The target is a DUF1801 domain-containing protein from Actinomycetota, possibly a single domain of it. Its site spans several strands and their adjoining loops, and the binder is a 64-residue helical miniprotein.

Target sequence: MPRNPEIDAWFAKKQHPLEAAMQAVRKITLGSDRRIRESIKWSTPTYEYEGNIFSFNPSKNFVSLLFHTGAKLPGSYAGLDGDGDTARVMRFSNLADVEARSAELVAVLQAWCAWKDEEL

Starting binder: MEFPKIESEDELEVFEGVVKSDNPEEFLEKLMKEINEAYEDDPEEGDRLAAIVFKALDWLEENQ

The predicted pose of the binder on its target:
Amino acid sequence: MPRNPEIDAWFAKKQHPLEAAMQAVRKITLGSDRRIRESIKWSTPTYEYEGNIFSFNPSKNFVSLLFHTGAKLPGSYAGLDGDGDTARVMRFSNLADVEARSAELVAVLQAWCAWKDEEL
Amino acid sequence: MEFPKIESEDELEVFEGVVKSDNPEEFLEKLMKEINEAYEDDPEEGDRLAAIVFKALDWLEENQ
Repeated sequence: MPRNPEIDAWFAKKQHPLEAAMQAVRKITLGSDRRIRESIKWSTPTYEYEGNIFSFNPSKNFVSLLFHTGAKLPGSYAGLDGDGDTARVMRFSNLADVEARSAELVAVLQAWCAWKDEEL
Repeated sequence: MEFPKIESEDELEVFEGVVKSDNPEEFLEKLMKEINEAYEDDPEEGDRLAAIVFKALDWLEENQ
């Protein structure tokens, strides 16, 4: 499970009030499939497997995961919100929310990886 | 240069800004910060606008 030091540096500089919740999302994400990689893209942590899965939208009051092409993911997933043709958002209000709904996040991430494996 | 399908007035404005900018990625990153500051108490609208910025950023990544 390869943690990228650039992400550690980003958190240290950012000092986000919800960092604990964001770090929990990070841990869950990297643990969902060891092929998921993290990097800084566009000044924010971004998670990839055969394309961009999600980036944090580092808003102050919420942990927002912006799934760049979440609308294209086959199936329906709890917590994956939005009505456009491309993006979806999963939002958590705090660490307790992340812990309570971690299975929703894992389900989306595993579905993405399975979908991309079928396209390969 | 082919843009993705433009689906709203907000998307049109963002992509027009990309075309006009000498440094489109920097323009979009600044716009992202402005959105997050302006909409910190309205996450639904903030995230909607952020999604538009990320659509443009993804497009730039694909076309560089």

The target's strands present Lys41, Thr44, Ser64, Leu66 and Arg91, and its loops add Trp42, Asn57, Pro58, Phe62 and His68. Every swap is made in the binder, on the current lead, which is at first the starting design. All structures and binding outcomes here are computed estimates, and none has been measured.

What does Glu29→Gln, in helix 2, do to binding?

Prediction: Essentially nothing, and the current lead stays. Gln29 still rests against target Trp42 but loses the hydrogen bond to target Ser43, suggesting that neither that bond nor the negative charge matters much.

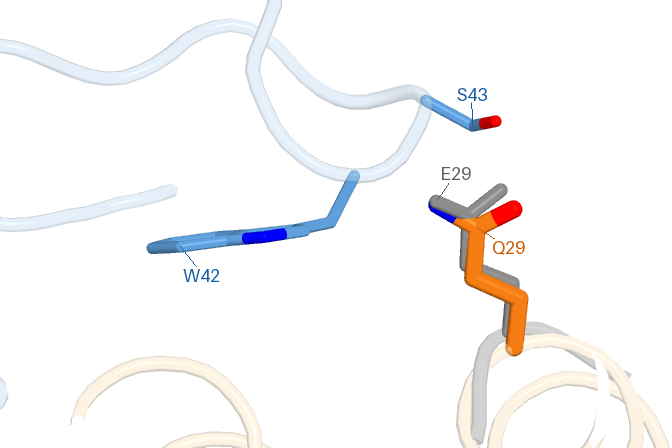
Glu29→Gln beside target Trp42 and Ser43, with the old side chain gray, the new one orange and target residues blue. The close-ups each come from a single predicted structure, whose polar contacts are dashed; the text counts only contacts that most of the models share.

How does the loop swap Glu7→Asp fare?

Prediction: It scores about level with the current lead and is not kept. The shorter side chain stops packing against target Asp85, yet the two negative charges remain close, so any repulsion probably persists.

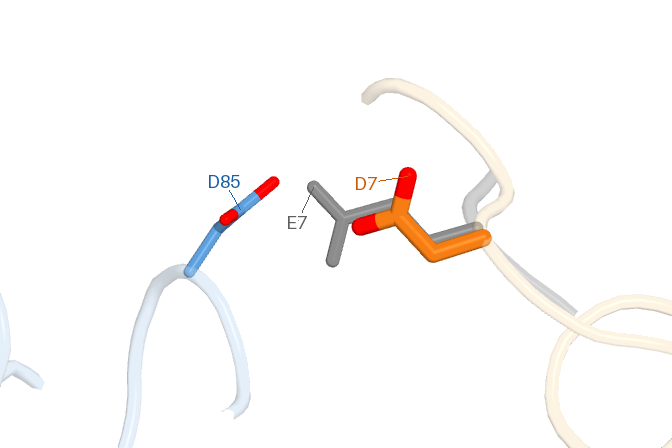
Glu7→Asp near target Asp85.

What follows from Glu25→Asp + Glu29→Asp, both in helix 2?

Prediction: The predicted effect is negative, so the pair is dropped. Both glutamates lie against target Trp42, and Glu29 also bonds to target Ser43. Aspartate keeps the charge but may lack the reach. The variant cannot be placed reliably on the target, so its contacts are unknown.

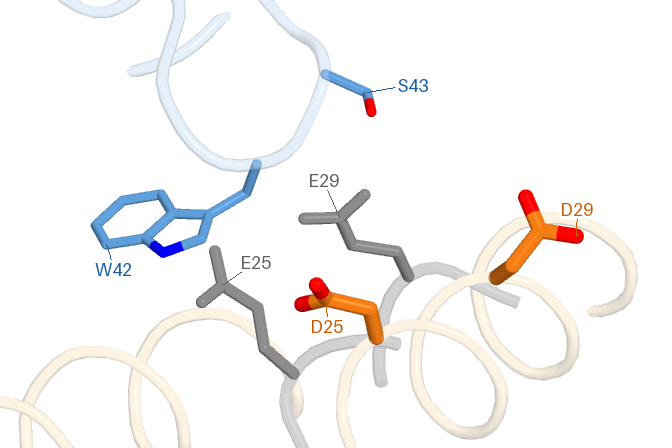
Glu25→Asp + Glu29→Asp laid onto the earlier design's pose, with target Trp42 and Ser43.

Where does Phe54→Asp + Glu61→Asp, in helix 3, rank?

Prediction: It scores far below the current lead. Phe54 nestles among target Trp42, Thr44, Ser55, Leu66 and His68, while Glu61 forms a salt bridge with target Lys41 and meets target Trp42 and Asn52. No dependable binding arrangement emerges for the variant. Replacing a well-packed ring with a small charged group is the likelier cause, though the swaps are not tested separately.

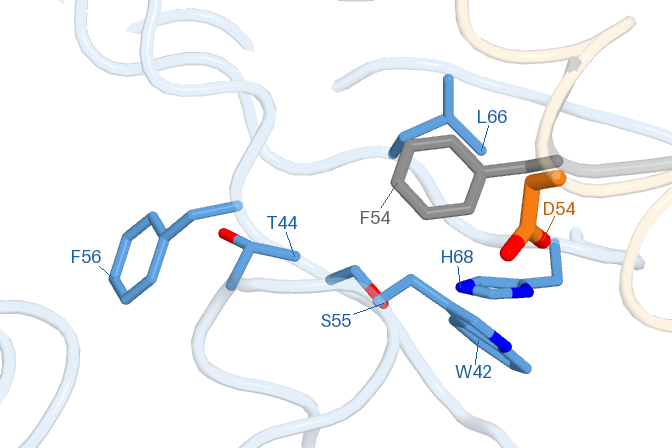
Phe54→Asp laid onto the earlier design's pose, among target Trp42, Thr44, Leu66 and His68.

Does Asp58→Asn, in helix 3, make a difference?

Prediction: Hardly any, and the current lead stands. Asp58 hydrogen-bonds to target Asn52 and His68, whereas the neutral Asn58 leans on target Trp42. Binder Glu25, Glu29 and Glu61 lose their packing against that ring. The contacts do not explain why these losses cost so little.

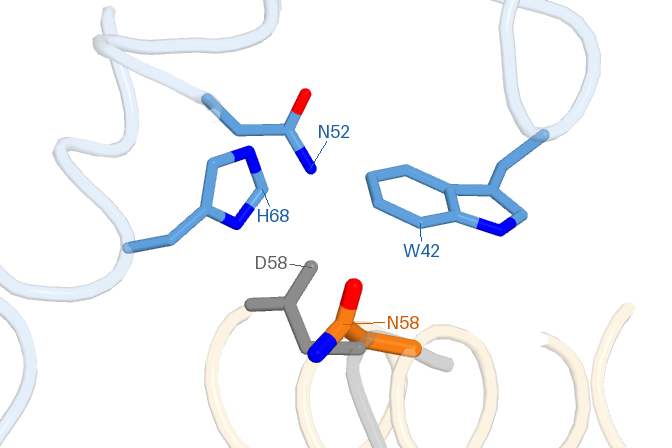
Asp58→Asn with target Trp42, Asn52 and His68.

What is the effect of Glu37→Asp + Ala51→Lys, in helices 2 and 3?

Prediction: It is about neutral, and neither swap is retained. Asp37 only grazes target Lys60. Lys51 keeps alanine's contact with target Leu66 and extends to target Ala87 and Val89, but binder Asp47 loses its hydrogen bonds to target Asn57 and Ser64. The gains and losses may cancel.

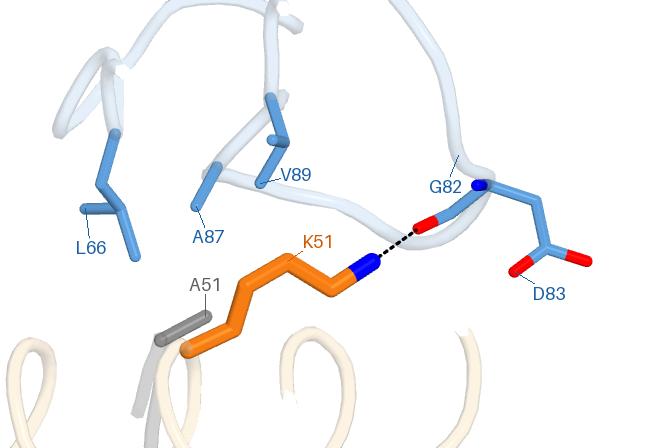
Ala51→Lys near target Leu66, Ala87 and Val89.

How does Glu44→Thr, early in helix 3, compare?

Prediction: Modelled binding is much the same, leaving the current lead in place. Either side chain merely brushes target Arg91, so there seems to be little interaction to lose.

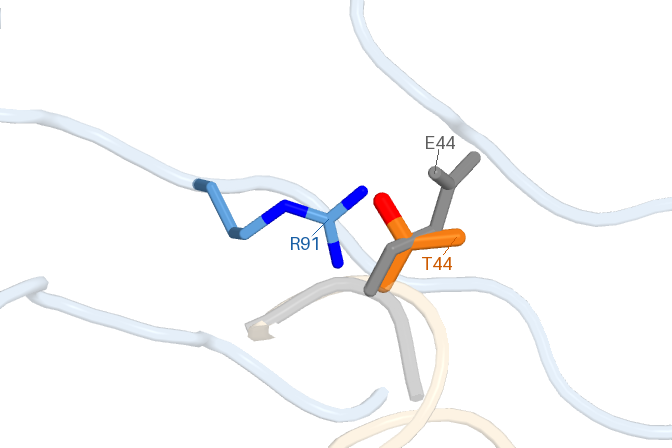
Glu44→Thr beside target Arg91.

What happens with Ala50→Ser, in helix 3?

Prediction: The variant is predicted to bind far more tightly and becomes the current lead. Alanine only skims target Asn57 and Leu66, while serine settles against Asn57, a polar neighbour that may suit its hydroxyl. Binder Glu7 gains hydrogen bonds to target Thr86 and the Asp85 backbone, and binder Met32 meets target Pro58. Helix 2 meanwhile loses hydrogen bonds to target Asn57 and Asn61. The benefit may come partly from this wider resettling.

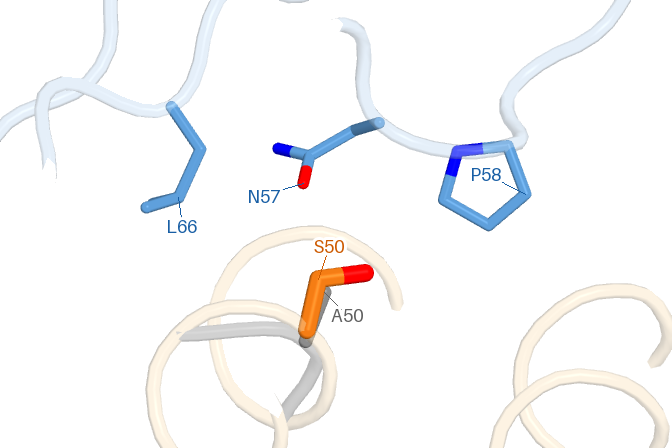
Ala50→Ser with target Asn57, Pro58 and Leu66.

How does the design respond to Leu57→Val, further along helix 3?

Prediction: The predicted effect is strongly negative, and leucine stays. Both side chains touch target Trp42, but valine is shorter and less favourable in a helix. New packing appears on target Trp42 and Pro58, while binder Glu7 loses its hydrogen bonds and binder Asp47 loses the one to target Asn57. Leucine's reach may help seat the whole binder.

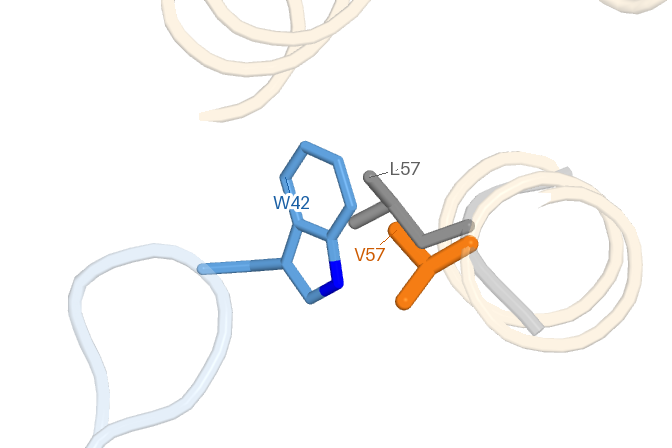
Leu57→Val against target Trp42.

What comes of Lys55→Leu + Asp58→Asn, both in helix 3?

Prediction: Much weaker binding is expected, so neither is adopted. Leu55 packs against target Thr86, which lysine hardly reaches, and binder Glu7 loses its bonds to target Asp85 and Thr86. Asn58 keeps the hydrogen bond to target Asn52 but not the one to target His68. Since Asp58→Asn alone is neutral, suspicion falls on Leu55, although that comparison comes from a binder without Ser50.

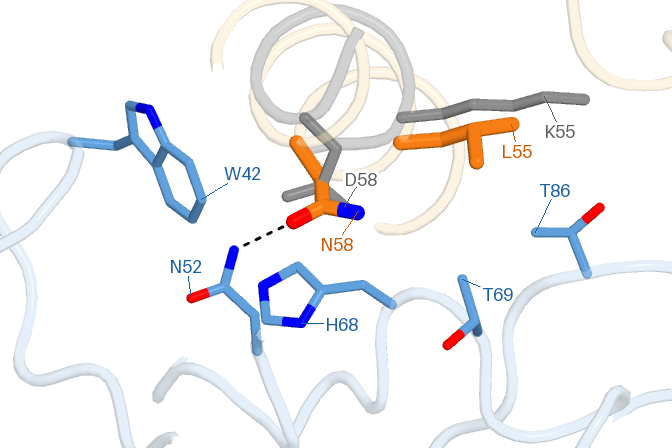
Lys55→Leu + Asp58→Asn with target Trp42, Asn52, His68 and Thr86.

How does Pro43→Thr + Glu61→Gly, at opposite ends of helix 3, score?

Prediction: Below the current lead, which stays. Thr43 keeps proline's contact with target Phe62 and adds a hydrogen bond to target Ser59. Gly61, with no side chain, gives up target Lys41, Trp42 and Asn52, and the binder shifts position. Losing that anchor plausibly outweighs the new bond.

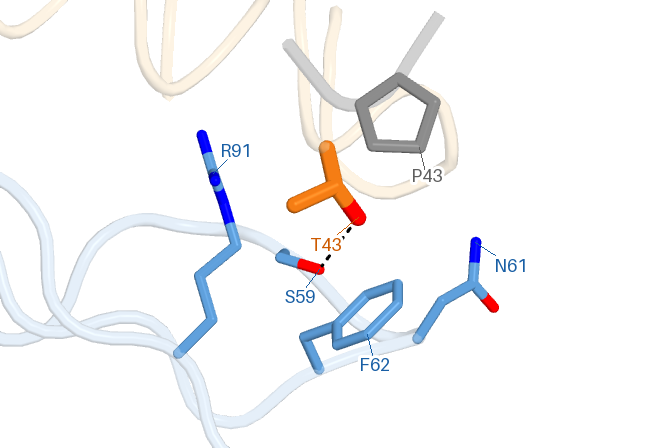
Pro43→Thr near target Ser59, Asn61, Phe62 and Arg91.

What does Val18→Ala + Glu44→Asp, in helices 1 and 3, do?

Prediction: The predicted effect is positive, and this variant becomes the current lead. Binder position 18 has no lasting target contact either way. Asp44 forms a salt bridge with target Arg91, which glutamate only brushes, and the backbone of binder Pro43 bonds to the same arginine, though binder Glu7 loses its hydrogen bonds. A better-placed charge probably helps, but a contribution from Ala18 cannot be excluded.

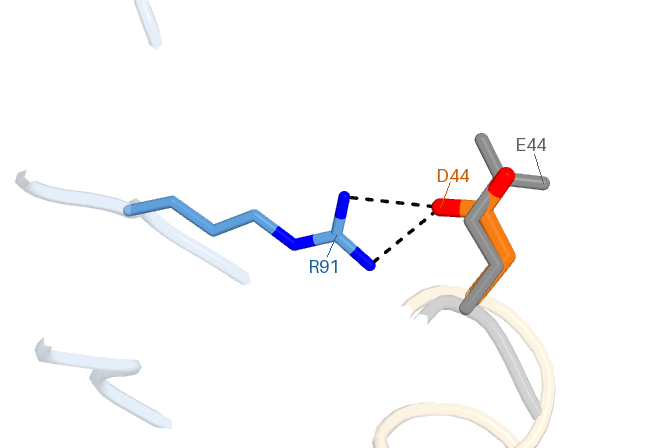
Glu44→Asp beside target Arg91.

Where does Asp47→Asn + Lys55→Gly, within helix 3, land?

Prediction: It scores far below the current lead and is discarded. Asp47 pairs with target Arg91, hydrogen-bonds to target Asn57 and Ser64, and touches target Val89, whereas Lys55 makes little contact. The variant's placement is too uncertain to read. Asparagine removes the charge and glycine may loosen the helix, so either could be responsible.

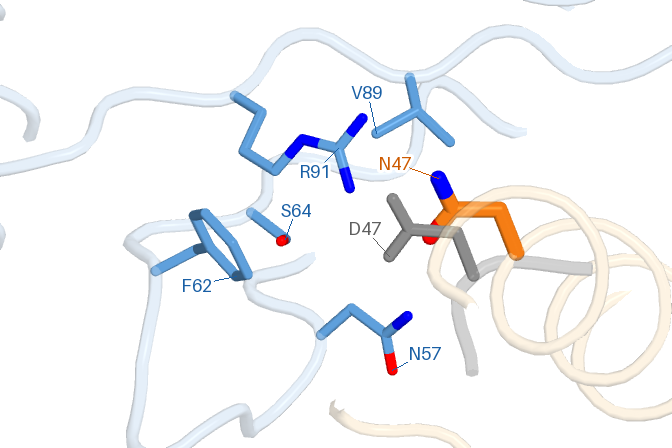
Asp47→Asn with target Asn57, Ser64, Val89 and Arg91.

What is the result of Met32→Phe + Tyr39→Leu, in helix 2?

Prediction: This variant is predicted to bind far more weakly and is set aside. Binder position 32 moves from target Pro58 to target Thr44 and Asn57. Leu39 keeps none of tyrosine's packing against target Pro58, Ser59 and Phe62. Uncovering this loop probably costs more than new contacts elsewhere repay.

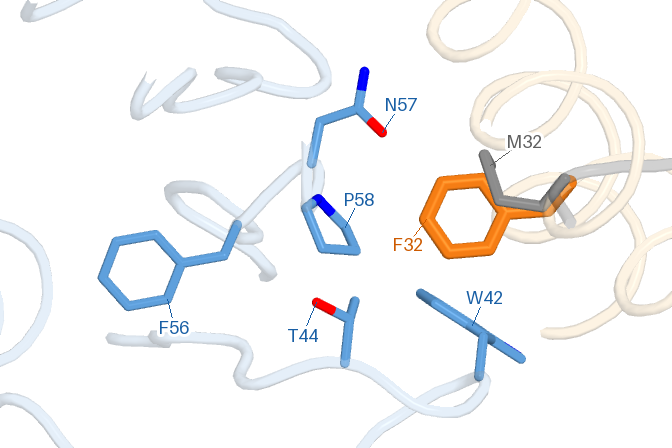
Met32→Phe among target Trp42, Thr44, Asn57 and Pro58.

How does Lys33→Glu + Asn36→Ala, also in helix 2, fare?

Prediction: It scores above the current lead and replaces it. Asn36 only grazes target Pro58 and Lys60, whereas Ala36 sits against the proline ring, which may suit a small, nonpolar, helix-favouring residue. Binder position 33 makes no consistent target contact before or after, but its charge reversal could contribute indirectly.

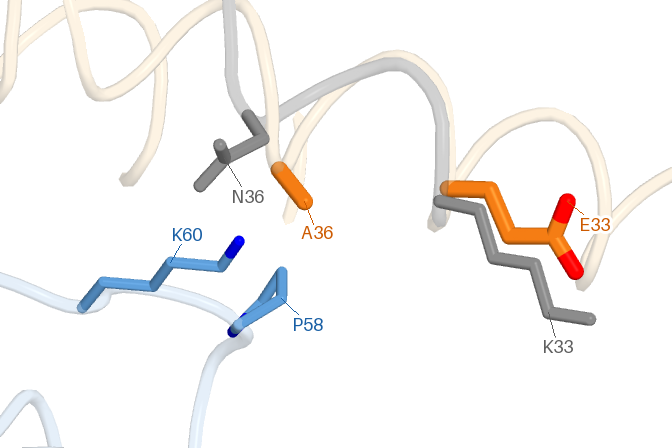
Lys33→Glu + Asn36→Ala near target Pro58 and Lys60.

What follows from Pro43→Asn + Leu57→Lys, in helix 3?

Prediction: The predicted effect is strongly negative, and the current lead holds. Asn43 still touches target Phe62 but loses the backbone bond to target Arg91. Lys57 remains against target Trp42, yet binder Glu25 and Glu61 leave that ring, and Glu61 loses its bond to target Asn52. A charge may fit poorly in leucine's place, though either swap could drive the loss.

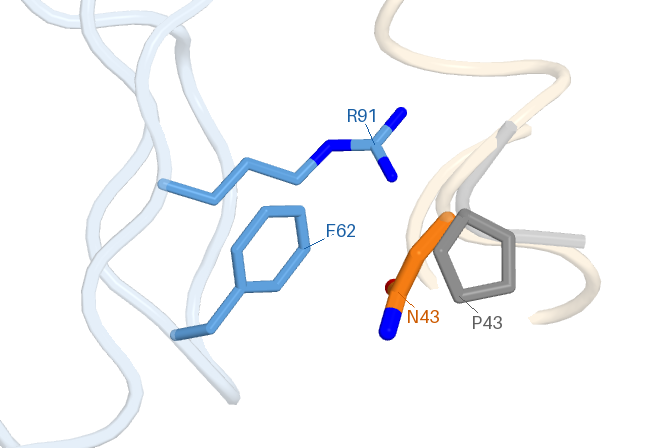
Pro43→Asn with target Phe62 and Arg91.

The best design overall carries Val18→Ala + Lys33→Glu + Asn36→Ala + Glu44→Asp + Ala50→Ser. It is predicted to bind far more tightly than the start, with a confidently modelled interface.

Final binder: MEFPKIESEDELEVFEGAVKSDNPEEFLEKLMEEIAEAYEDDPDEGDRLSAIVFKALDWLEENQ

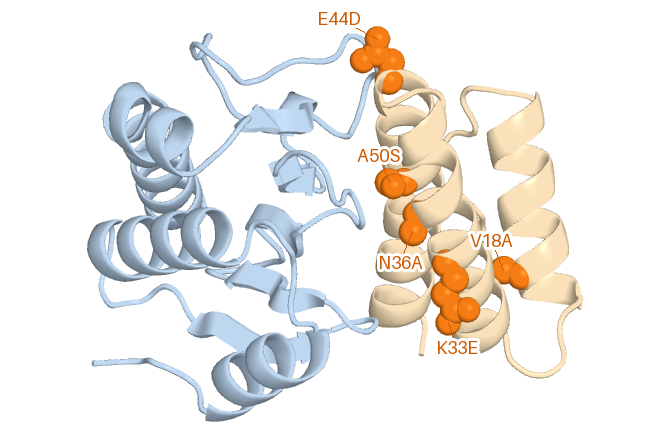
The whole final complex, with the target pale blue, the binder pale orange and side chains that differ from the start as orange spheres.

For this target, the predictions favor a hydrophobic centre on helix 3, with aromatic Phe54 among target Trp42, Leu66 and His68, and Leu57 against the same tryptophan. Acidic binder residues flank it: Asp44 and Asp47 pair with target Arg91, and Glu61 with target Lys41. On helix 2, Met32, a small Ala36 and an aromatic Tyr39 cover the loop around target Pro58. A small polar serine at binder position 50 gives the only gain traced to a single swap, although it is not among the final design's main contacts.

The predictions tolerate the binder's Asp7, Gln29, Thr44 or Asn58 individually in the starting design. They disfavor valine at binder position 57 and, on the evidence of paired swaps, shortening Glu25 and Glu29, putting charges at 54 or 57, neutralizing Asp47, removing the Tyr39 ring, or replacing Pro43, Lys55 or Glu61.